User: The target is an SRPBCC family protein from Actinomycetes, possibly just one domain, and the design is an 85-residue minibinder.

Target sequence: MFVVEVQTSIDRAPAEVFAFVADQTNAPRWQQGLHEVRRLTPGPIGVGSEHMFVRRFAGRELQAVNRFVRFEPPRIVEFEIPDGWVSGRASYVVESRGAATLLLGRMEFRAAGWGRMLEPLLARVLARDARRDDERLKRLLEQHQDNPVAADPPTAAP

Starting design: MRNVEFFYNGKLLGRFDPNDPDFEKEAEEFMEDFADLVDELLDDDDDLDLEAYTNDDGDIVVVLTIYDGDDGPDRFIILIPPPEQ

Co-folded model of the target and the binder:
């Protein structure tokens, strides 16, 4: 089992950040390599909501279903990634920092069978990808009405 | 039962038989060297893509691609046969 944690400061209201991140259909706008996310369950999002994540890779279409197991707007969403060669849980926790937001991402996963030997590599790769995705998310959310840093884009949290 | 196999740009780096009594030891030793190779090739600014899928034979195929910008991408492929059901 391995754990990845990423923190990102976003100069936007916590409720705005949470609403955007909790709507999984937004994910292709900020998560690298994600072609589409479709809602599978009817009604408002909440515990039990399911989404199909679609990636296209090497001429193949790769699909995974995620299920919400915790949904406490505007603060927490947690979803499980069911059985497969990698399975586990992921969460976003939104904390207020004055008028701004600290976004806390956490993934807790395990690989099946002999794939367990790859967990140290997977942890490194996923941490790198999550940090890069969160920087993209930050830029996307801050660009509307902002005062962007003139020469350099903002640096992601640790 | 098929082998666990590791490729670098189409060339076989390692092949491990899960039925071999030394499989876990040999695979663990190789994995340390493989991780060191990936670290040597991966600069902080490089783009990285990791995807996995199940092929028609039931193997898990893990593909790691490192884009360094100057040359064609470095690509690692790992074939992981399913465990006995």
């Amino acid at each position: 089992m391995f754990v990845v944690e990423v923190q990102t400061s976003i100069d936007r209201a916590p409720a705005e950040v949470f609403a955007f991140v909790a709507d999984q259909t937004n994910a292709p706008r900020w998560q690298q390599g994600l072609h589409e996310v479709r809602r599978l369950t009817p009604g408002p999002i909440g515990v039990g909501s399911e989404h199909m994540f679609v990636r296209r890779f090497a001429g193949r279409e790769l699909q995974a279903v995620n299920r919400f197991v915790r949904f406490e707007p505007p603060r927490i969403v947690e979803f499980e990634i069911p059985d497969g060669w990698v399975s586990g849980r992921a969460s976003y926790v939104v904390e207020s920092r004055g008028a701004a937001t600290l976004l806390l991402g956490r993934m807790e996963f395990r690989a099946a069978g002999w794939g367990r030997m790859l967990e140290p590599l997977l942890a490194r790769v996923l941490a790198r990808d999550a940090r890069r995705d969160d920087e993209r998310l930050k830029r996307l959310l801050e660009q509307h009405q902002d005062n962007p840093v003139a020469a350099d884009p903002p640096t992601a949290a640790p | 039962m098929r082998n666990v196999e590791f490729f670098y740009n189409g060339k076989l780096l390692g092949r491990f038989d899960p039925n071999d009594p030394d499989f876990e030891k040999e695979a663990e030793e190789f994995m340390e060297d493989f991780a060191d190779l990936v670290d040597e090739l991966l600069d902080d600014d490089d783009d990285l893509d990791l995807e996995a899928y199940t092929n028609d034979d039931g193997d898990i195929v893990v593909v790691l691609t490192i884009y360094d910008g100057d040359d064609g991408p470095d690509r690692f492929i790992i074939l992981i046969p399913p465990p006995e059901q």

How does the binder sit?

Advisor: Every complex here is a computer model, so structures and outcomes alike are predictions rather than measurements. The binder's first helix and sheet cover the target's hydrophobic Trp114, Met117, Leu118 and Leu121. An acidic binder loop meets target Arg128 and Arg132, while the third strand lies against target Phe57 and Arg60. Each variant is compared with the reference, the best design so far. Mutated positions are always the binder's.

User: What does isoleucine 78 to serine do?

Advisor: Ile78, on the fifth strand, packs against target Leu118. The mutation is predicted to be deleterious. No reliable pose emerges, perhaps because small, polar serine cannot replace a hydrophobic contact.

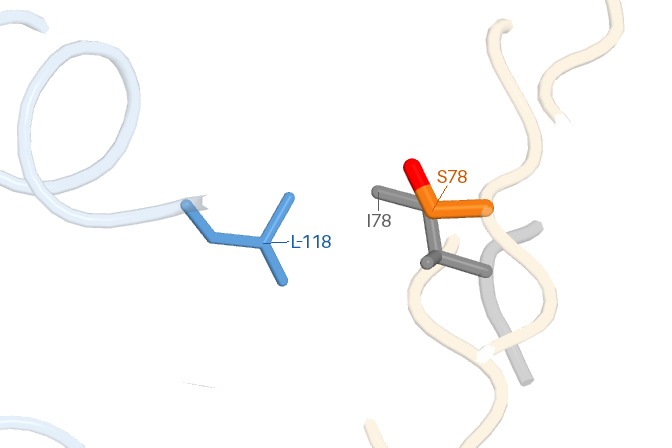
Isoleucine 78 to serine near Leu118, with the old side chain gray, the new one orange and target residues blue. Only one of the repeated predictions is pictured each time, with dashes for its possible hydrogen bonds; the discussion ignores those that don't recur across predictions.

User: And isoleucine 78 to glutamate?

Advisor: Replacing that same contact with target Leu118 is predicted to be strongly deleterious. The binder again has no convincing placement, and burying a charge probably costs even more than burying a hydroxyl.

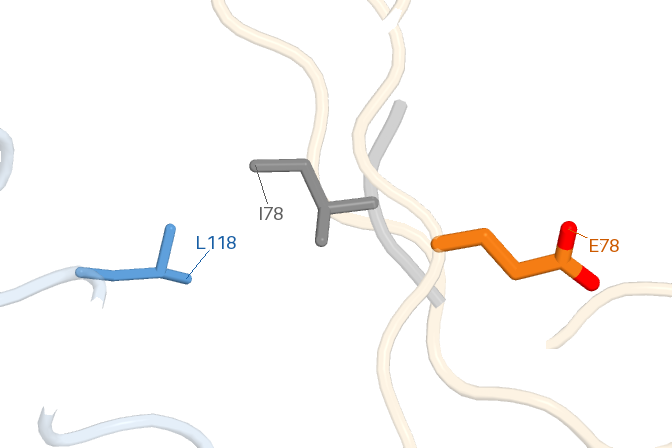
Isoleucine 78 to glutamate, beside target Leu118.

User: What about alanine 27 to isoleucine?

Advisor: Ala27, in the first helix, rests on target Met117. This mutation is predicted to be beneficial and gives a new reference. Ile27 only grazes Met117, but binder Ile60 and Val62 take over from Pro18 and Phe23 against target Trp114. The gain may come from that resettling.

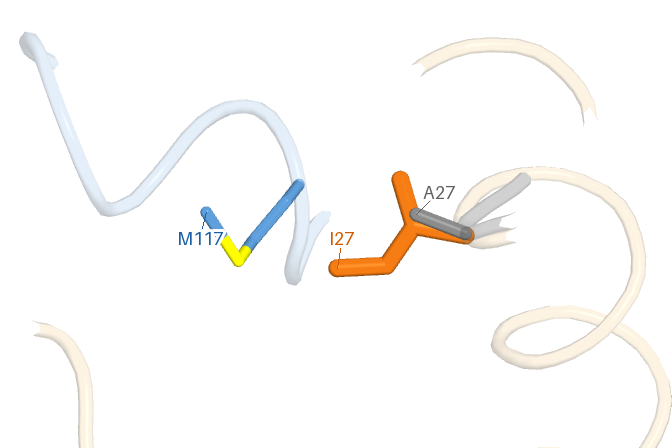
Alanine 27 to isoleucine, beside target Met117.

User: How does leucine 42 to methionine fare?

Advisor: Leu42, in the loop after that helix, contacts target Arg128. Methionine is predicted to be beneficial and is carried forward. It reaches target Arg124 and Val125 as well, plausibly because a long, flexible side chain can lie along the nonpolar stems of arginines.

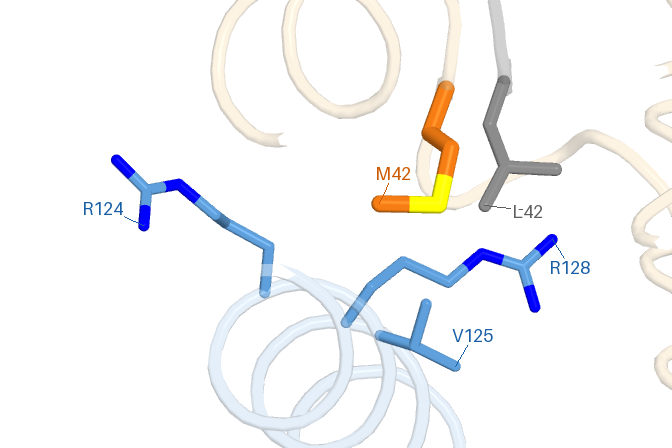
Leucine 42 to methionine, with target Arg124, Val125 and Arg128.

User: Suppose we combine leucine 48 to valine, glutamate 51 to arginine, alanine 52 to isoleucine and arginine 75 to glutamate?

Advisor: On the third strand, Leu48 brushes target Val125, Arg128 and Asp129, Glu51 brushes Ala58, and Ala52 brushes Ala58 and Trp114. Arg75 has no stable partner. The set is predicted to be beneficial, and all four enter the reference.

Val48 packs on target Arg128. Ile52 packs on target Ala58 and Trp85 and makes backbone hydrogen bonds to Ala58 and Arg60, while Arg51 and Glu75 touch little or nothing. A better anchored strand could explain the gain, though no mutation is isolated.

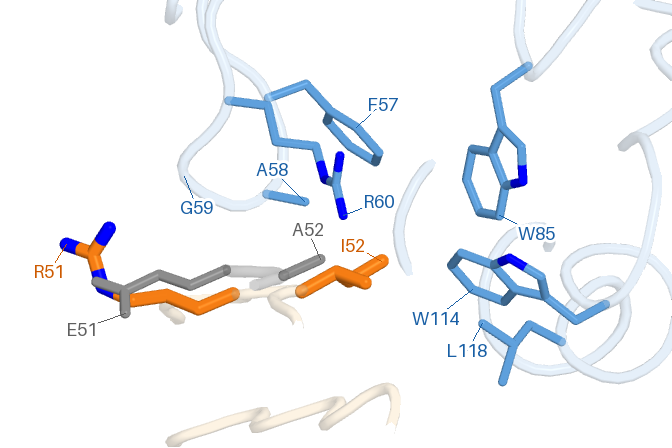
Alanine 52 to isoleucine and glutamate 51 to arginine, with target residues including Ala58, Gly59, Arg60 and Trp85.

User: What of isoleucine 27 to valine with leucine 64 to methionine?

Advisor: Ile27 now packs on target Met117, and Leu64, on the fourth strand, skims Leu121 and Val125. The pair is predicted to be neutral, so the reference stays. Val27 keeps the Met117 contact and Met64 leans on Val125, suggesting that similar hydrophobic residues serve about equally.

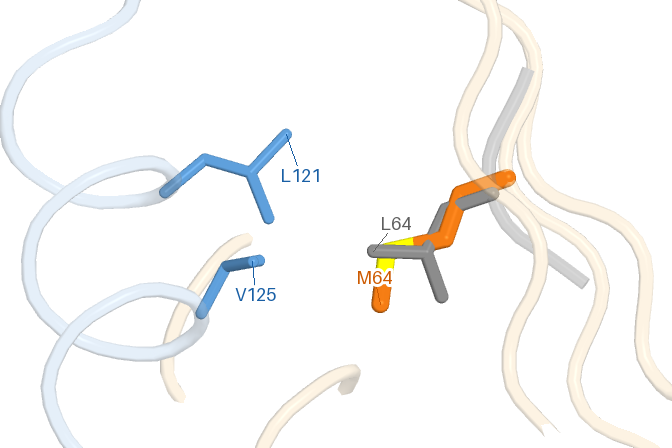
Leucine 64 to methionine, with target Leu121 and Val125.

User: And proline 18 to valine?

Advisor: Pro18 sits in a loop, by now without a lasting target contact. Valine is predicted to be neutral and is not kept. It finds no partner either, which probably explains the indifference.

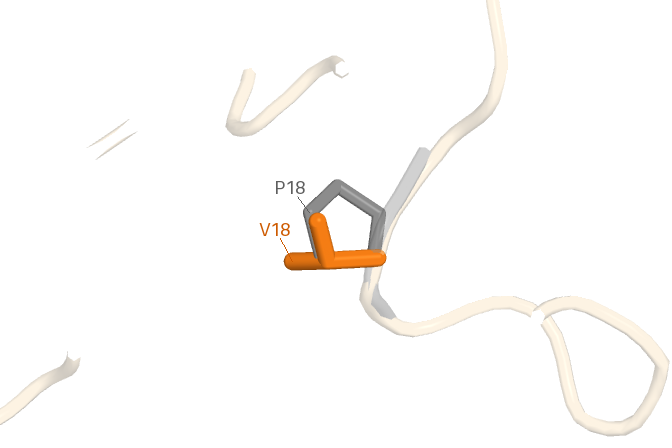
Proline 18 to valine, with no target residue close enough to draw.

User: What happens with leucine 64 to proline?

Advisor: Leu64 only lightly touches target Leu121 and Val125. The prediction is strongly deleterious, with no dependable pose. Proline lacks the backbone amide hydrogen used in strand pairing, so it likely disturbs the binder's own sheet.

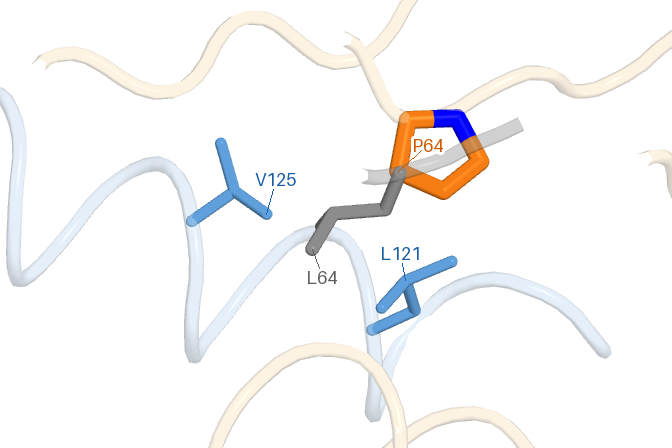
Leucine 64 to proline, with target Leu121 and Val125.

User: How about aspartate 36 to tryptophan?

Advisor: Asp36, on the first helix, forms a salt bridge with target Arg124. The swap is predicted to be deleterious. Tryptophan hardly reaches the arginine, and although binder Asp39 picks up a bridge to it, that apparently does not compensate.

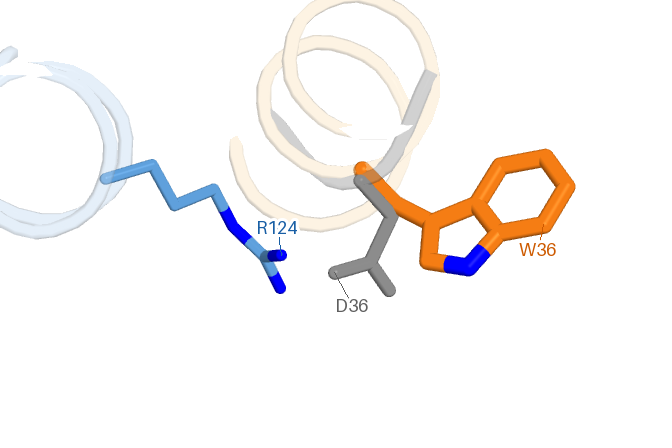
Aspartate 36 to tryptophan, beside target Arg124.

User: And alanine 35 to isoleucine?

Advisor: Ala35, on the same helix, nestles against target Pro120, Leu121 and Arg124. Here the predicted effect is strongly deleterious. Ile35 retains only Leu121, the pose shifts, and binder Glu32 loses its contact with target Pro120 and its bridge to Arg124. The space seems too tight for a larger side chain.

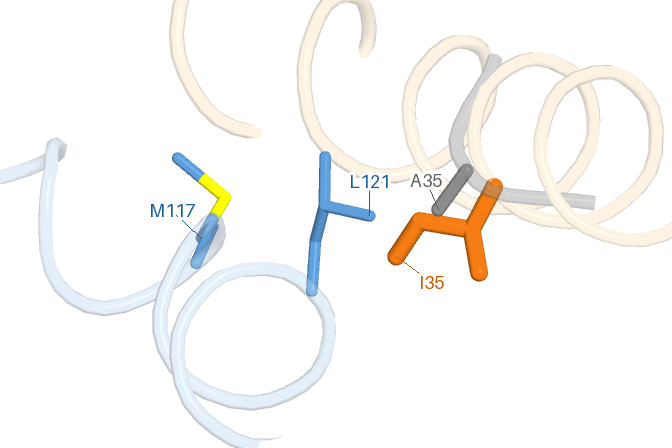
Alanine 35 to isoleucine, with target Met117 and Leu121.

User: What if alanine 35 to isoleucine comes with methionine 42 to glutamate?

Advisor: Ala35 has those same partners, and Met42 lies along target Arg124, Val125 and Arg128. Together the mutations are predicted to be strongly deleterious, and no trustworthy pose remains. Ile35 is already very costly alone, so glutamate's share is unclear.

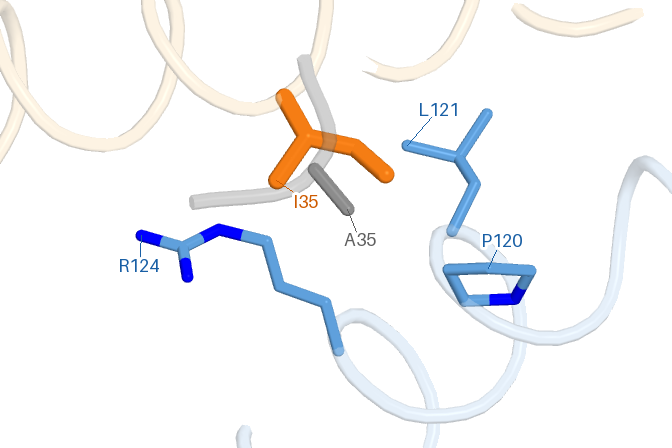
Alanine 35 to isoleucine, with target Pro120, Leu121 and Arg124.

User: Consider valine 4 to leucine, alanine 35 to tyrosine, aspartate 44 to leucine and valine 62 to aspartate.

Advisor: Val4 touches target Met117, Ala35 sits by Pro120, and Val62 packs on Leu118. Asp44 bridges to target Arg131 and has a backbone hydrogen bond to Arg132. This variant is predicted to be severely deleterious, with no settled placement. Crowding at 35, a lost salt bridge and a buried charge at 62 could each contribute.

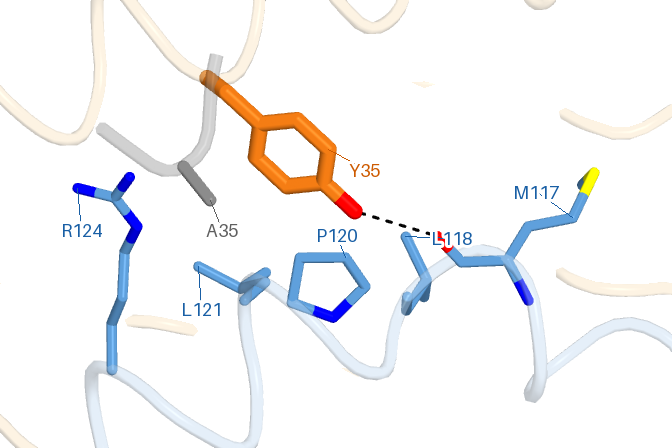
Alanine 35 to tyrosine, with target Met117, Leu118, Pro120, Leu121 and Arg124.

User: What does isoleucine 80 to proline do?

Advisor: Ile80, on the fifth strand, contacts target Trp114, Met117 and Leu118. Proline is predicted to be strongly deleterious. The binder moves, leaving Pro80 barely against target Leu62 and Trp85. It probably both removes hydrophobic packing and distorts the strand.

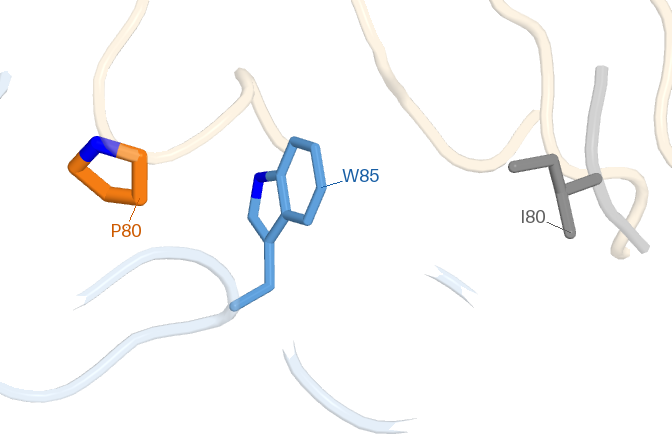
Isoleucine 80 to proline, beside target Trp85.

User: What about aspartate 43 to glutamate, aspartate 45 to asparagine, isoleucine 60 to alanine and valine 62 to methionine?

Advisor: Asp43 has a backbone hydrogen bond to target Arg128, and Asp45 grazes Arg132. Ile60 and Val62 pack on target Trp114 and Leu118 respectively. A strongly deleterious effect is predicted. Glu43 keeps its bond, but in a shifted pose Ala60 meets target Trp85, Met62 adds Leu122, and binder Met31 leaves Met117 and Pro120. Reshaping the sheet's hydrophobic face may be responsible, though the mutations cannot be separated.

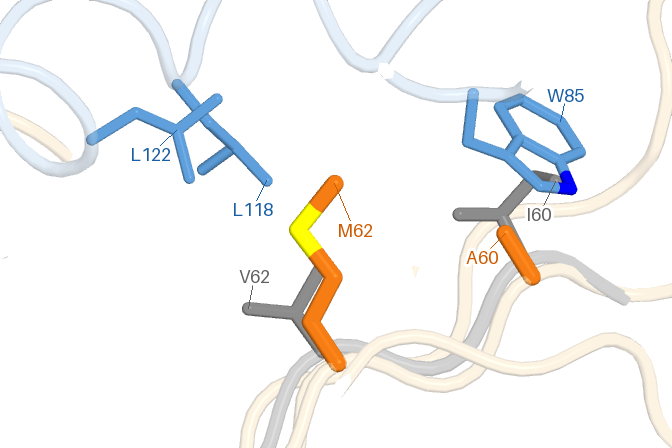
Valine 62 to methionine and isoleucine 60 to alanine, with target Trp85, Leu118 and Leu122.

User: And glutamate 32 to glutamine with isoleucine 78 to threonine?

Advisor: Glu32 packs on target Pro120 and bridges to Arg124, while Ile78 now just skims Leu118 and Leu121. The combination is predicted to be strongly deleterious. The pose changes, with Gln32 scarcely touching Arg124 and Thr78 against target Phe57. Losing the charge could matter, as could another polar residue at 78.

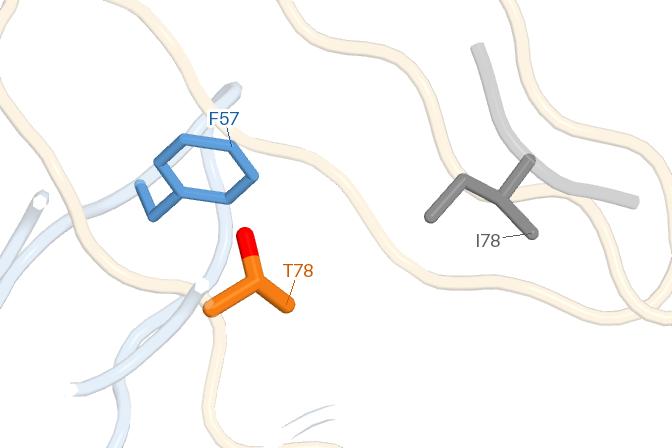
Isoleucine 78 to threonine, beside target Phe57.

User: How do alanine 35 to glutamate, aspartate 46 to alanine, isoleucine 52 to glycine and leucine 64 to tyrosine fare?

Advisor: Ala35 faces target Pro120, Leu121 and Arg124, and Leu64 brushes Leu121 and Val125. Asp46 makes backbone hydrogen bonds to target Arg128 and Arg132, as Ile52 does to Ala58 and Arg60. The four are predicted to be severely deleterious. Ala46 keeps its bonds and Tyr64 packs more closely, but the binder shifts, Glu35 barely makes contact and Gly52 loses the strand's bonds. Bulk at 35 and flexibility at 52 are plausible causes.

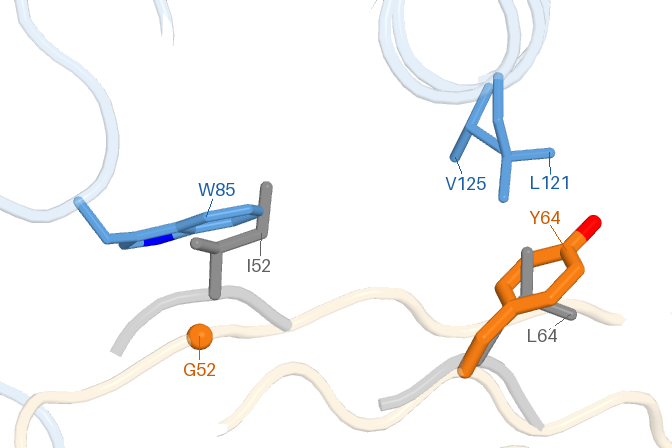
Isoleucine 52 to glycine and leucine 64 to tyrosine, with target Trp85, Leu121 and Val125.

User: What of phenylalanine 16 to leucine with leucine 50 to phenylalanine?

Advisor: Phe16, on the second strand, has no steady partner, while Leu50, on the third, contacts target Phe57 and Ala58. The pair is predicted to be beneficial and becomes the reference. Phe50 keeps both contacts and adds target Leu121, Leu122 and Val125, though binder Met42 lets go of Val125. The ring plausibly fills the gap between the target's strand and helix, but an indirect effect of Leu16, which stays off the target, is possible.

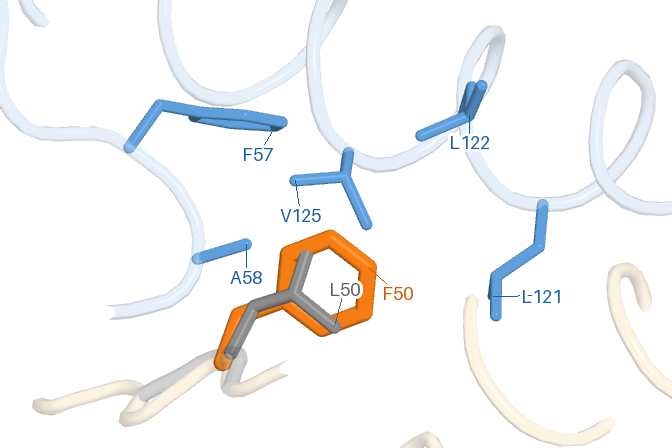
Leucine 50 to phenylalanine, with target Phe57, Ala58, Leu121, Leu122 and Val125.

User: And alanine 35 to arginine with isoleucine 52 to threonine?

Advisor: Ala35 still fits against target Pro120, Leu121 and Arg124. Ile52 packs on target Ala58 and Trp114 and retains its backbone bonds. These mutations are predicted to be strongly deleterious. In the displaced pose, Arg35 only grazes Leu121 and Thr52 loses those bonds. Arginine may crowd the site and repel target Arg124, though threonine could share the blame.

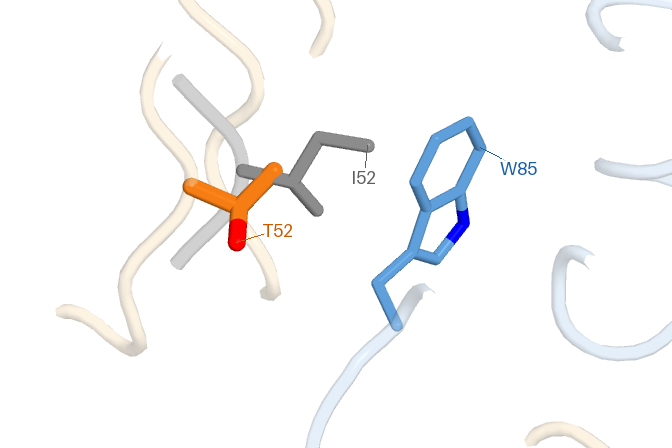
Isoleucine 52 to threonine, beside target Trp85.

User: Which design comes out best, and what does this target want?

Advisor: The best carries Leu16, Ile27, Met42, Val48, Phe50, Arg51, Ile52 and Glu75. It is predicted to be far better than the start, with a confidently modeled interface.

Final design: MRNVEFFYNGKLLGRLDPNDPDFEKEIEEFMEDFADLVDELMDDDDDVDFRIYTNDDGDIVVVLTIYDGDDGPDEFIILIPPPEQ

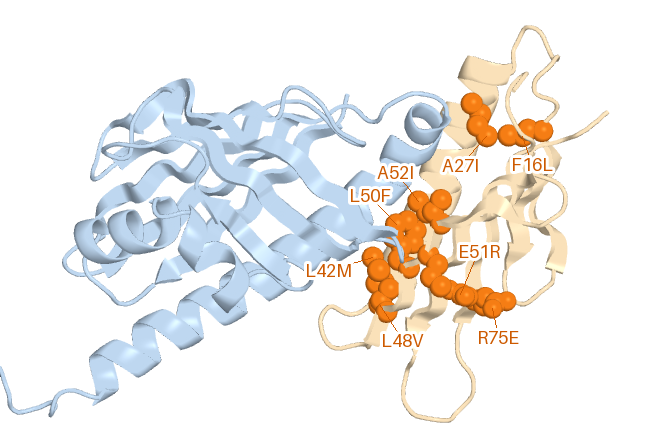
The whole final complex, with the target pale blue, the binder pale orange and side chains that differ from the start as orange spheres.

The predictions favor hydrophobic side chains at binder positions 27, 31, 60, 62 and 80, covering target Trp114, Met117 and Leu118. They favor designs with phenylalanine at 50, between target Phe57 and Leu122, and isoleucine at 52, whose backbone bonds to Ala58 and Arg60. Position 35 appears to need alanine's small size against target Pro120 and Leu121.

Along the target's arginines, they favor acidic residues at 32 and 36 for Arg124 and at 44 for Arg131, with methionine at 42 and the loop's backbone bonded to Arg128 and Arg132. They weigh against bulk at 35, polar residues at 78, losing the charge at 36, and proline in the strands at 64 or 80.